Mutation trials on a minibinder against an H-type lectin domain-containing protein

The target was an H-type lectin domain-containing protein from Verrucomicrobiota, possibly just one domain of it.

Target sequence: MNSSPVPWKVLSANVGVGILTEGWTLDVVYPDSMDARHFVGEVVFDSPFAAPPVVHLGLTGFDVDRRASARLSIKAQKITKLGFQAVITTWDATRVFSVEFEWLAIGA

Starting binder sequence: SKSREEAEKEFNELVDKQAAIVKEAIKKADEEGQKKLKKMLRIVRYLKDVSKWLKRKALKDLPKRVEKLKKYFSKKAIEEFNEAVEQQLDLLDQ

Backbone model:
Amino acid sequence: MNSSPVPWKVLSANVGVGILTEGWTLDVVYPDSMDARHFVGEVVFDSPFAAPPVVHLGLTGFDVDRRASARLSIKAQKITKLGFQAVITTWDATRVFSVEFEWLAIGA
Amino acid sequence: SKSREEAEKEFNELVDKQAAIVKEAIKKADEEGQKKLKKMLRIVRYLKDVSKWLKRKALKDLPKRVEKLKKYFSKKAIEEFNEAVEQQLDLLDQ
Repeated sequence: MNSSPVPWKVLSANVGVGILTEGWTLDVVYPDSMDARHFVGEVVFDSPFAAPPVVHLGLTGFDVDRRASARLSIKAQKITKLGFQAVITTWDATRVFSVEFEWLAIGA
Repeated sequence: SKSREEAEKEFNELVDKQAAIVKEAIKKADEEGQKKLKKMLRIVRYLKDVSKWLKRKALKDLPKRVEKLKKYFSKKAIEEFNEAVEQQLDLLDQ
């Protein structure tokens, strides 16, 4: 289904987050919880879309503590014409020092 | 050129010096300064464990944090901290 015949707007960027980022806690393991841990990064489009775009995220790099398995997930949520949230998740004893990803947004 | 083991040892000794400088600043700081300085200390300690790639990024960031928090450091401590950063960057380029 094509919802927009012409013209498409394509926005993209590379983003790096980690222990240097304000609010980062994925390097911390809480011994009394096995729950997944999340970091939410806000992405604001430089130019708004007419309607919520399709967003794809691509992981391009990460740095984790070698003393546990690498456990990492990234997804987009709350996609609007103005932006979206990039959610980075880890679990168990994994400590995440940094993540780099590219996002691609396509819409009208 | 130095062996990888020798370079790592020198790098980590510089981390210990930097950590000591930040710890002394924490002792003198007010409550707000302690929060920011404890974050800085955590980053400094991670320099022993993070990838070479993240070491470089952190080493470029740390002098900026020192400048923002300079009221908690003596001029001599700032000079020693930043000199260690330059030596660490040199070790990573080997």

All structures and binding outcomes here were computed, and none was measured.

Trial 1 applied Y46S/K52P to the starting binder, and the result was expected to be a stronger binder. In helix 2, Y46 had rested against target I19, D27 and F97 and hydrogen-bonded to D27, whereas the small S46 only grazed I19 and F97. Binder R42 gained a hydrogen bond to the target's W24 backbone, and binder D49 gained a salt bridge to target R95 while nearing the like-charged D65. Removing the ring may have let the helix settle differently. Position 52, in helix 3, had no lasting target contact either way, but the proline could also have contributed. This became the working design.

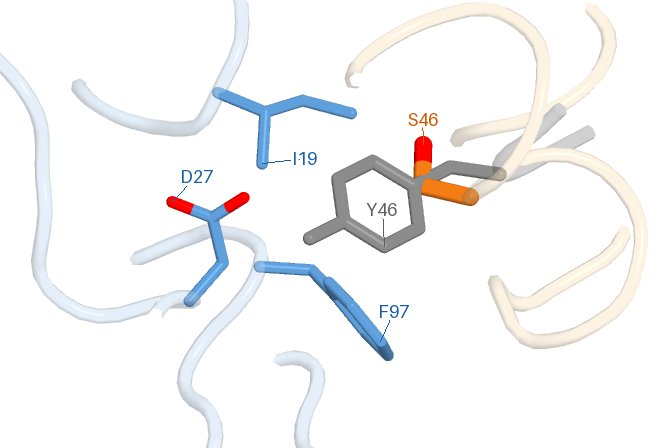
Y46S beside target I19, D27 and F97, with the old side chain gray, the new one orange and target residues blue. These views use one predicted model apiece and draw its polar contacts as dashes; the text follows the consensus of the predictions, so the two can differ.

Trial 2, K39R/L54V, left predicted binding about the same. In helix 2, R39 kept the lysine's hydrogen bond to the backbone of target I19, adding another to the T21 backbone and a salt bridge to E22. In helix 3, the shorter V54 still met target I19 and D63 but lost F97, while binder K57 traded target L20 for a salt bridge with E100. Gains and losses may have cancelled, and neither mutation was kept.

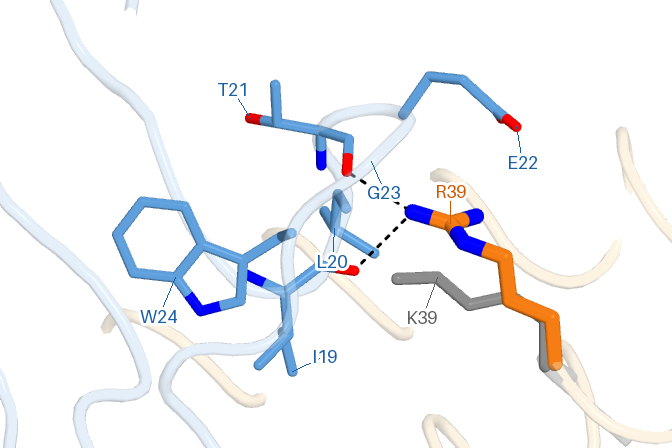
K39R beside the target loop from I19 to W24.

Trial 3 introduced R42V/R65V, which was expected to give a far weaker binder. R42 in helix 2 had formed a salt bridge with target D27, touched V28 and hydrogen-bonded to the W24 backbone. R65 in helix 3 had bonded to the backbone of target L20. Valine side chains cannot supply those polar interactions, a plausible cause, but the variant could not be placed reliably on the target. It was dropped.

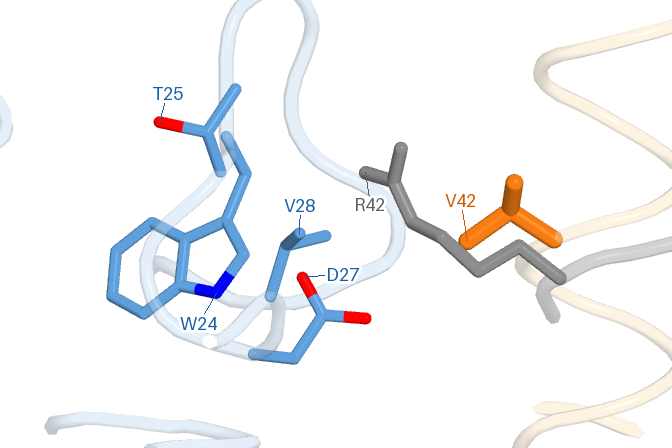
R42V with target W24, T25, D27 and V28.

With K48R, trial 4 was expected to bind much like the working design. Neither side chain at this helix 2 position engaged the target consistently, and the charge was unchanged. K48 stayed.

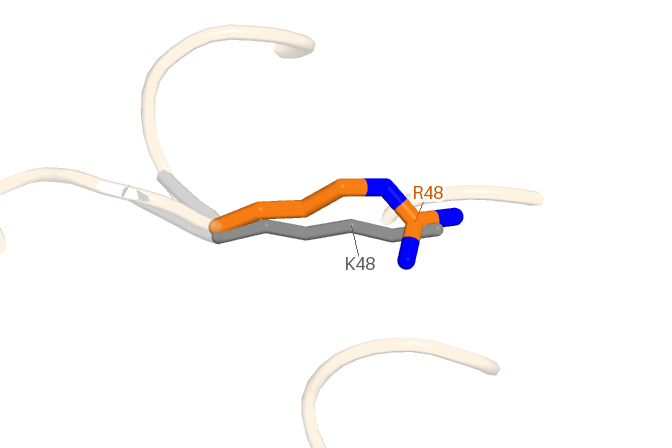
K48R, with no target residue near enough to be drawn.

Trial 5 combined D49E/V50L, and a weaker binder was expected. In helix 2, D49 had paired with target R67 and R95. The longer E49 lost both salt bridges yet remained against F97 and near the negative D65. In the binder's loop, L50 met target F97 as valine had, while binder L54 lost target I19. The lost charge pairs seemed a likely cost, though the leucine could have shared the blame. Both mutations were discarded.

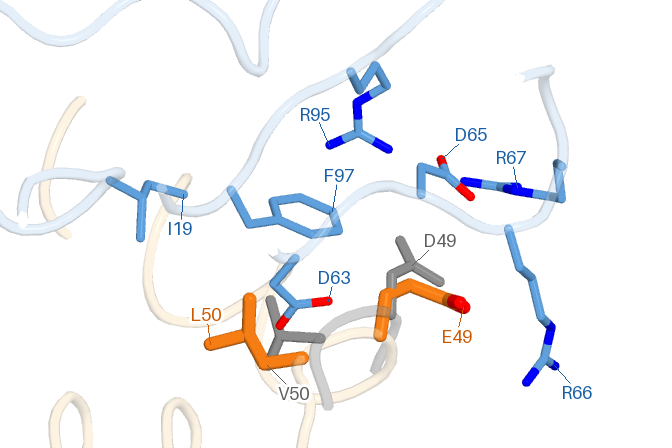
D49E/V50L among target residues including D65, R67, R95 and F97.

In trial 6, S46I/V50F was expected to make a much weaker binder. Both larger side chains lay against target I19 and F97, and I19 gained contact with binder I43 while losing binder L54. The added hydrophobic contact did not explain the drop, although crowding of one small patch was possible. The working design stood.

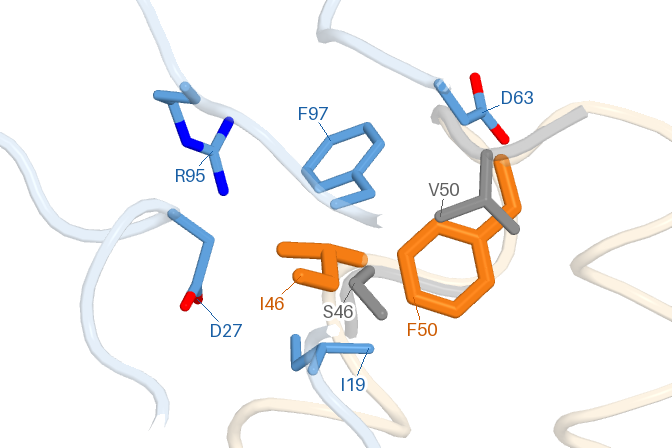
S46I/V50F with target I19, D27, D63, R95 and F97.

Trial 7 tested R42I/R65Y, and the expectation was a far weaker binder. No reliable bound arrangement emerged, so new contacts could not be read. As in trial 3, losing the arginines that had bonded to target D27 and the W24 and L20 backbones probably mattered, but their separate shares stayed unknown. The pair was rejected.

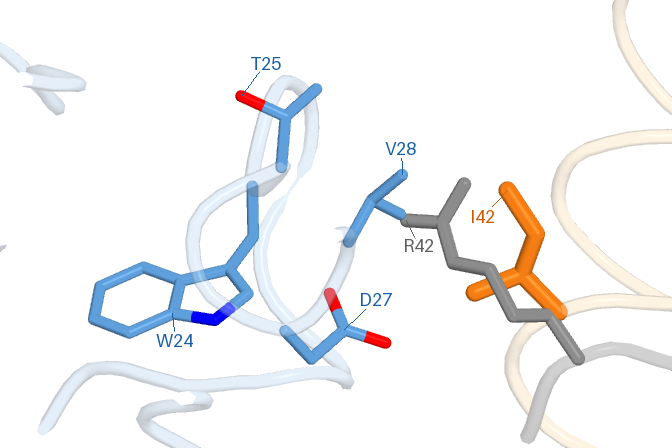
R42I near target W24, T25, D27 and V28.

The trial 8 variant, R42E/D49E, was expected to be a weaker binder. Binder E42 gave up the arginine's contacts with target W24, D27 and V28, as might happen to an acid placed near D27. This time binder E49 retained the salt bridges to target R67 and R95, and binder R65 gained one to target E22. That pointed toward the charge reversal at 42 without isolating it. Neither change was adopted.

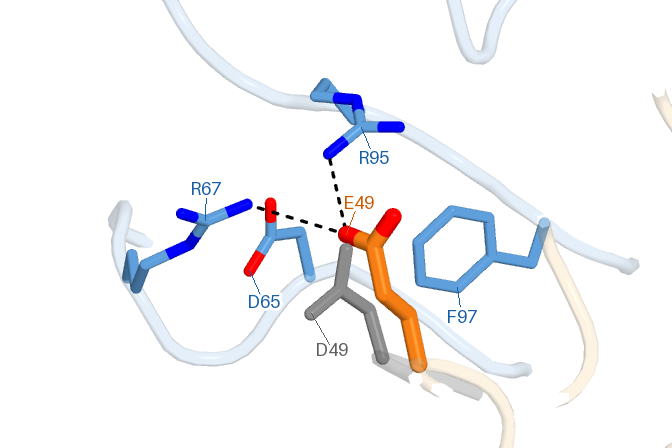
D49E with target D65, R67, R95 and F97.

Trial 9 made D49F/R65V, for which a much weaker binder was predicted. Binder F49 leaned on target R67 and F97 but could form no salt bridges, and V65 lost the hydrogen bond to the target's L20 backbone. Binder K39, L54 and D61 also lost contacts with target I19, D63 and L20, respectively. Removing both polar anchors apparently loosened the wider interface, and the variant was set aside.

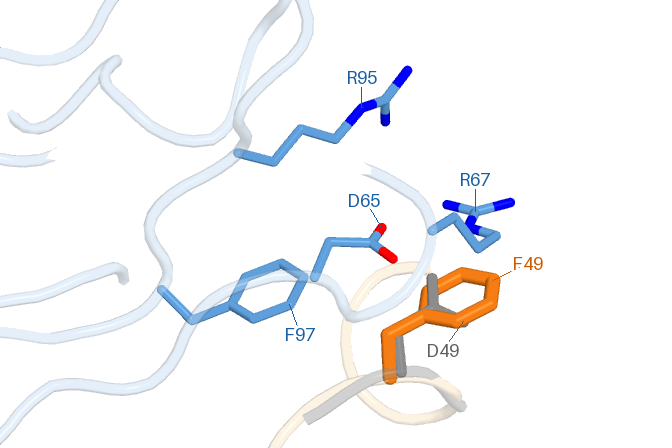
D49F beside target D65, R67, R95 and F97.

K39A/K57M, in trial 10, was expected to yield a weaker binder. Alanine could not replace the hydrogen bond from binder K39 to the backbone of target I19. In helix 3, M57 only brushed target L20, where the lysine had rested. Either loss could have contributed, and both lysines were retained.

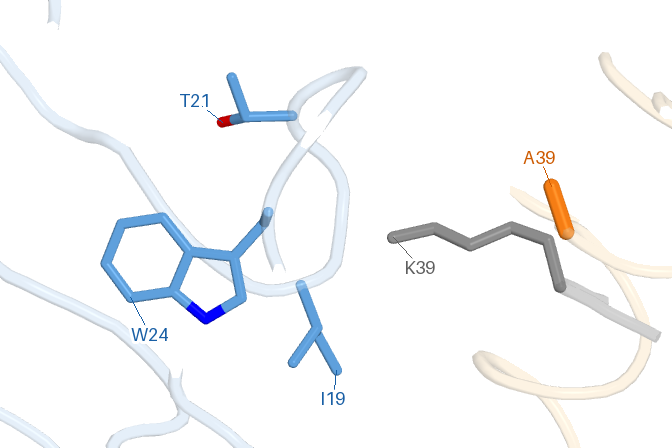
K39A with target I19, T21 and W24.

Trial 11 brought in K39E/D61H and was expected to produce a far weaker binder. Binder E39 lost the bond to the target's I19 backbone and made faint contact with E22, while H61 in helix 3 lay against target L20 as aspartate had. Glutamate probably suited this loop poorly, offering no hydrogen-bond donor and sharing the charge of E22, although the histidine's effect was not separated. Neither was carried forward.

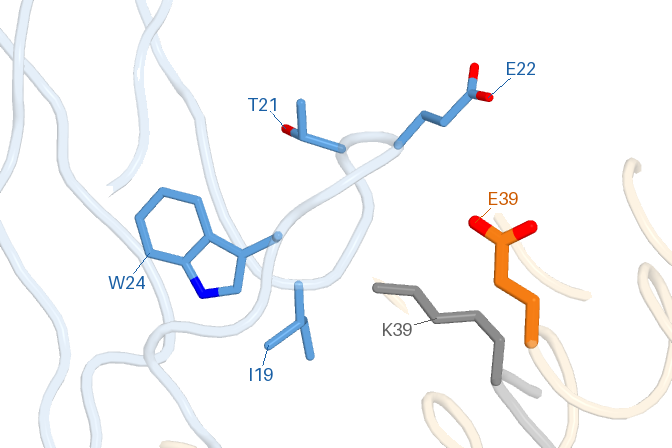
K39E near target I19, T21, E22 and W24.

For A58V, trial 12, no real change in binding was expected. In helix 3, valine reached target I19 and L20, where alanine had only skimmed L20. However, binder L54 lost target I19 and binder K57 lost target L20, so contact seemed merely redistributed. A58 remained.

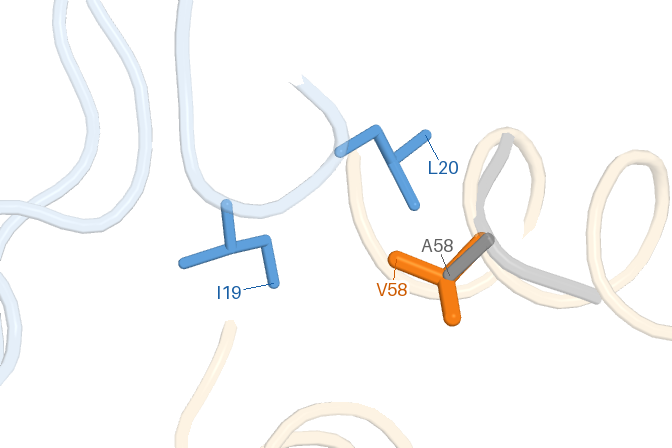
A58V beside target I19 and L20.

Trial 13, S51K/W53Y, gave a binder of similar predicted strength. In the binder's loop, K51 kept the backbone hydrogen bond to target D63 and replaced serine's side-chain bond with packing. In helix 3, Y53 touched target E100 more lightly than tryptophan had, while binder S46 settled against target F97. These small exchanges appeared to balance, and the working design was unchanged.

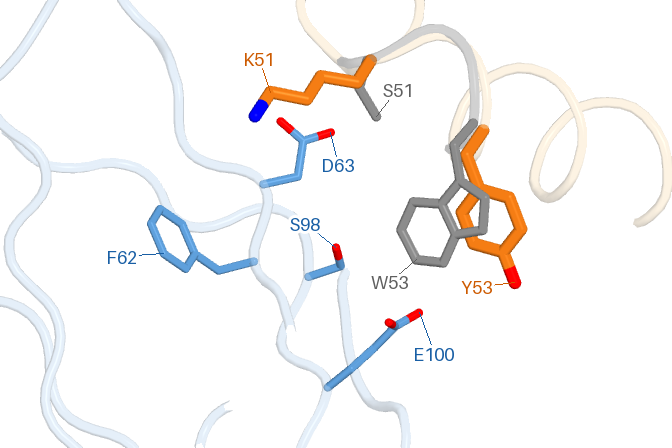
S51K/W53Y with target F62, D63, S98 and E100.

Trial 14 made V50M, and the variant was expected to be a stronger binder. This loop residue shifted its contact from target F97 to I19. Binder I43 also reached I19 as binder L54 left it, and binder S46 gained a hydrogen bond to target R95. Flexible, unbranched methionine may have fitted this hydrophobic patch better than valine. Leucine and phenylalanine had been tried only alongside other mutations, so they offered no clean comparison. V50M joined the working design.

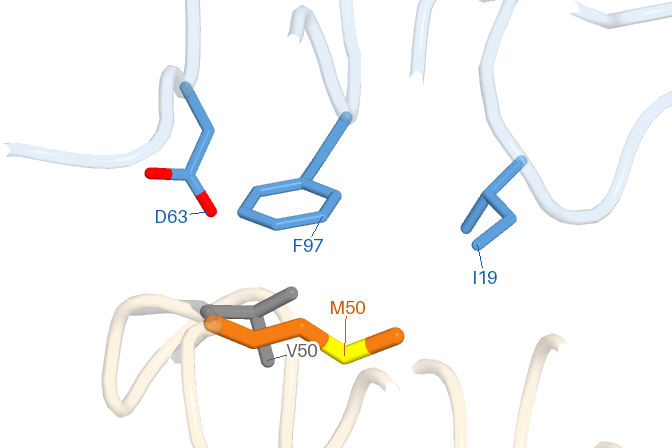
V50M with target I19, D63 and F97.

In trial 15, S46Y/L54I led to a much weaker predicted binder. The restored tyrosine covered target I19, D27 and F97 but lost serine's hydrogen bond to R95. Binder I54 kept target S98 while losing D63 and F97, and binder K57 slipped off target L20. Together with trials 1 and 6, this suggested that bulk at 46 was unfavorable, though that position never changed alone. The pair was dropped.

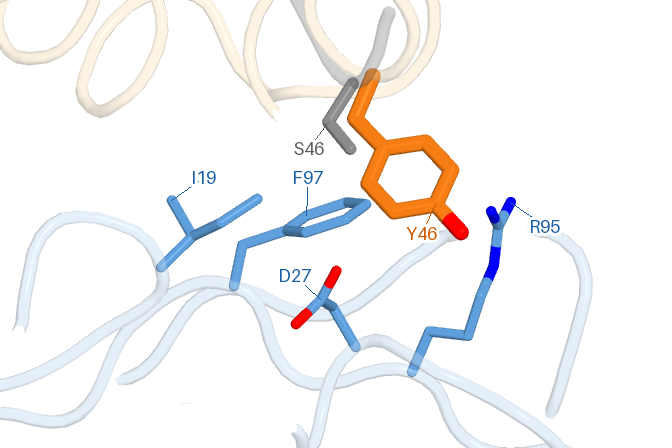
S46Y beside target I19, D27, R95 and F97.

Trial 16 paired L54M/F81I, and a stronger binder was expected. M54 preserved leucine's contacts with target D63, F97 and S98 and extended to L20, from which binder K57 eased away. Position 81, in binder helix 4, had no persistent target contact before or after. Methionine's longer reach was the more visible explanation, but an indirect effect of I81 remained possible. Both entered the working design.

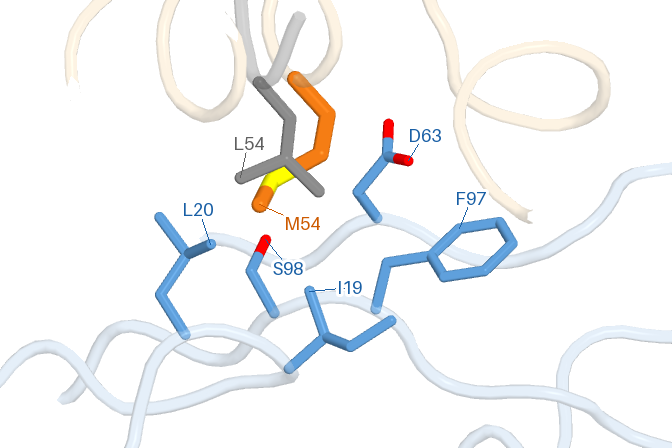
L54M among target I19, L20, D63, F97 and S98.

After W53E in trial 17, expected binding stayed about level. Tryptophan's packing against target E100 gave way to a close approach of two negative charges. The contacts did not explain why this was tolerated. W53 was kept.

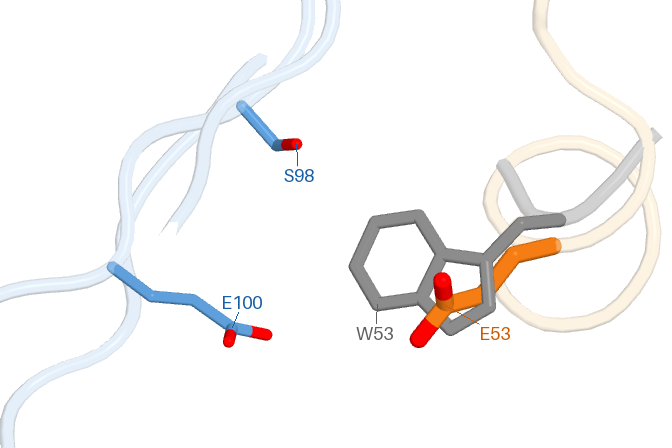
W53E near target S98 and E100.

Trial 18, K39Y/K57I, was expected to be neither a stronger nor a weaker binder. Like lysine, binder Y39 hydrogen-bonded to the backbones of target I19 and T21, suggesting that a long donor mattered more than a positive charge. Binder K57 had only grazed target L20 and E100, and I57 still grazed L20. The mutations were not retained.

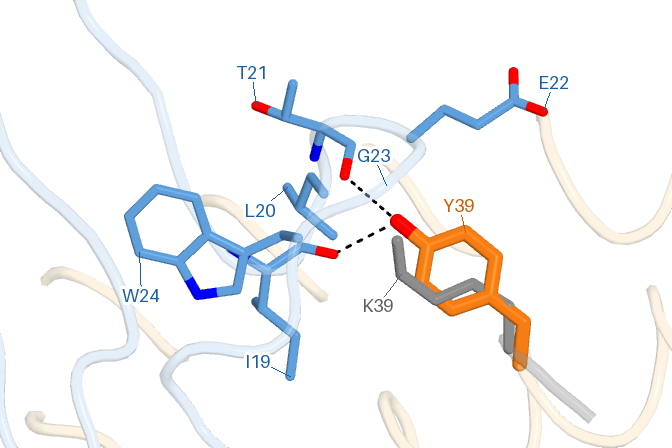
K39Y beside the target loop from I19 to W24.

The best design came from trial 16 and carried Y46S/V50M/K52P/L54M/F81I. It was expected to be a far stronger binder than the start, and its interface was modelled with confidence.

Final binder sequence: SKSREEAEKEFNELVDKQAAIVKEAIKKADEEGQKKLKKMLRIVRSLKDMSPWMKRKALKDLPKRVEKLKKYFSKKAIEEINEAVEQQLDLLDQ

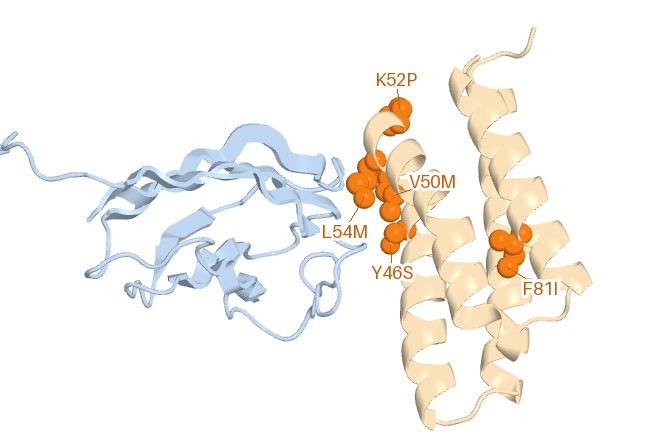
The whole final complex, with the target pale blue, the binder pale orange and side chains that differ from the start as orange spheres.

Overall, the predictions favored flexible hydrophobic side chains over target I19, L20 and F97: methionines at binder positions 50 and 54, supported by I43, with a small serine at 46 bonding to target R95. Around that patch they favored polar anchors. Binder R42 paired with target D27, binder D49 paired with target R67 and R95, and long hydrogen-bond donors at binder 39 and 65 reached the target backbone from I19 to T21. Binder positions 48, 51, 53 and 58 tolerated the substitutions tried. The changes to avoid, all inferred from paired mutations, were bulk at 46, alanine or an acid at 39, replacement of D49, and loss of the arginines at 42 and 65.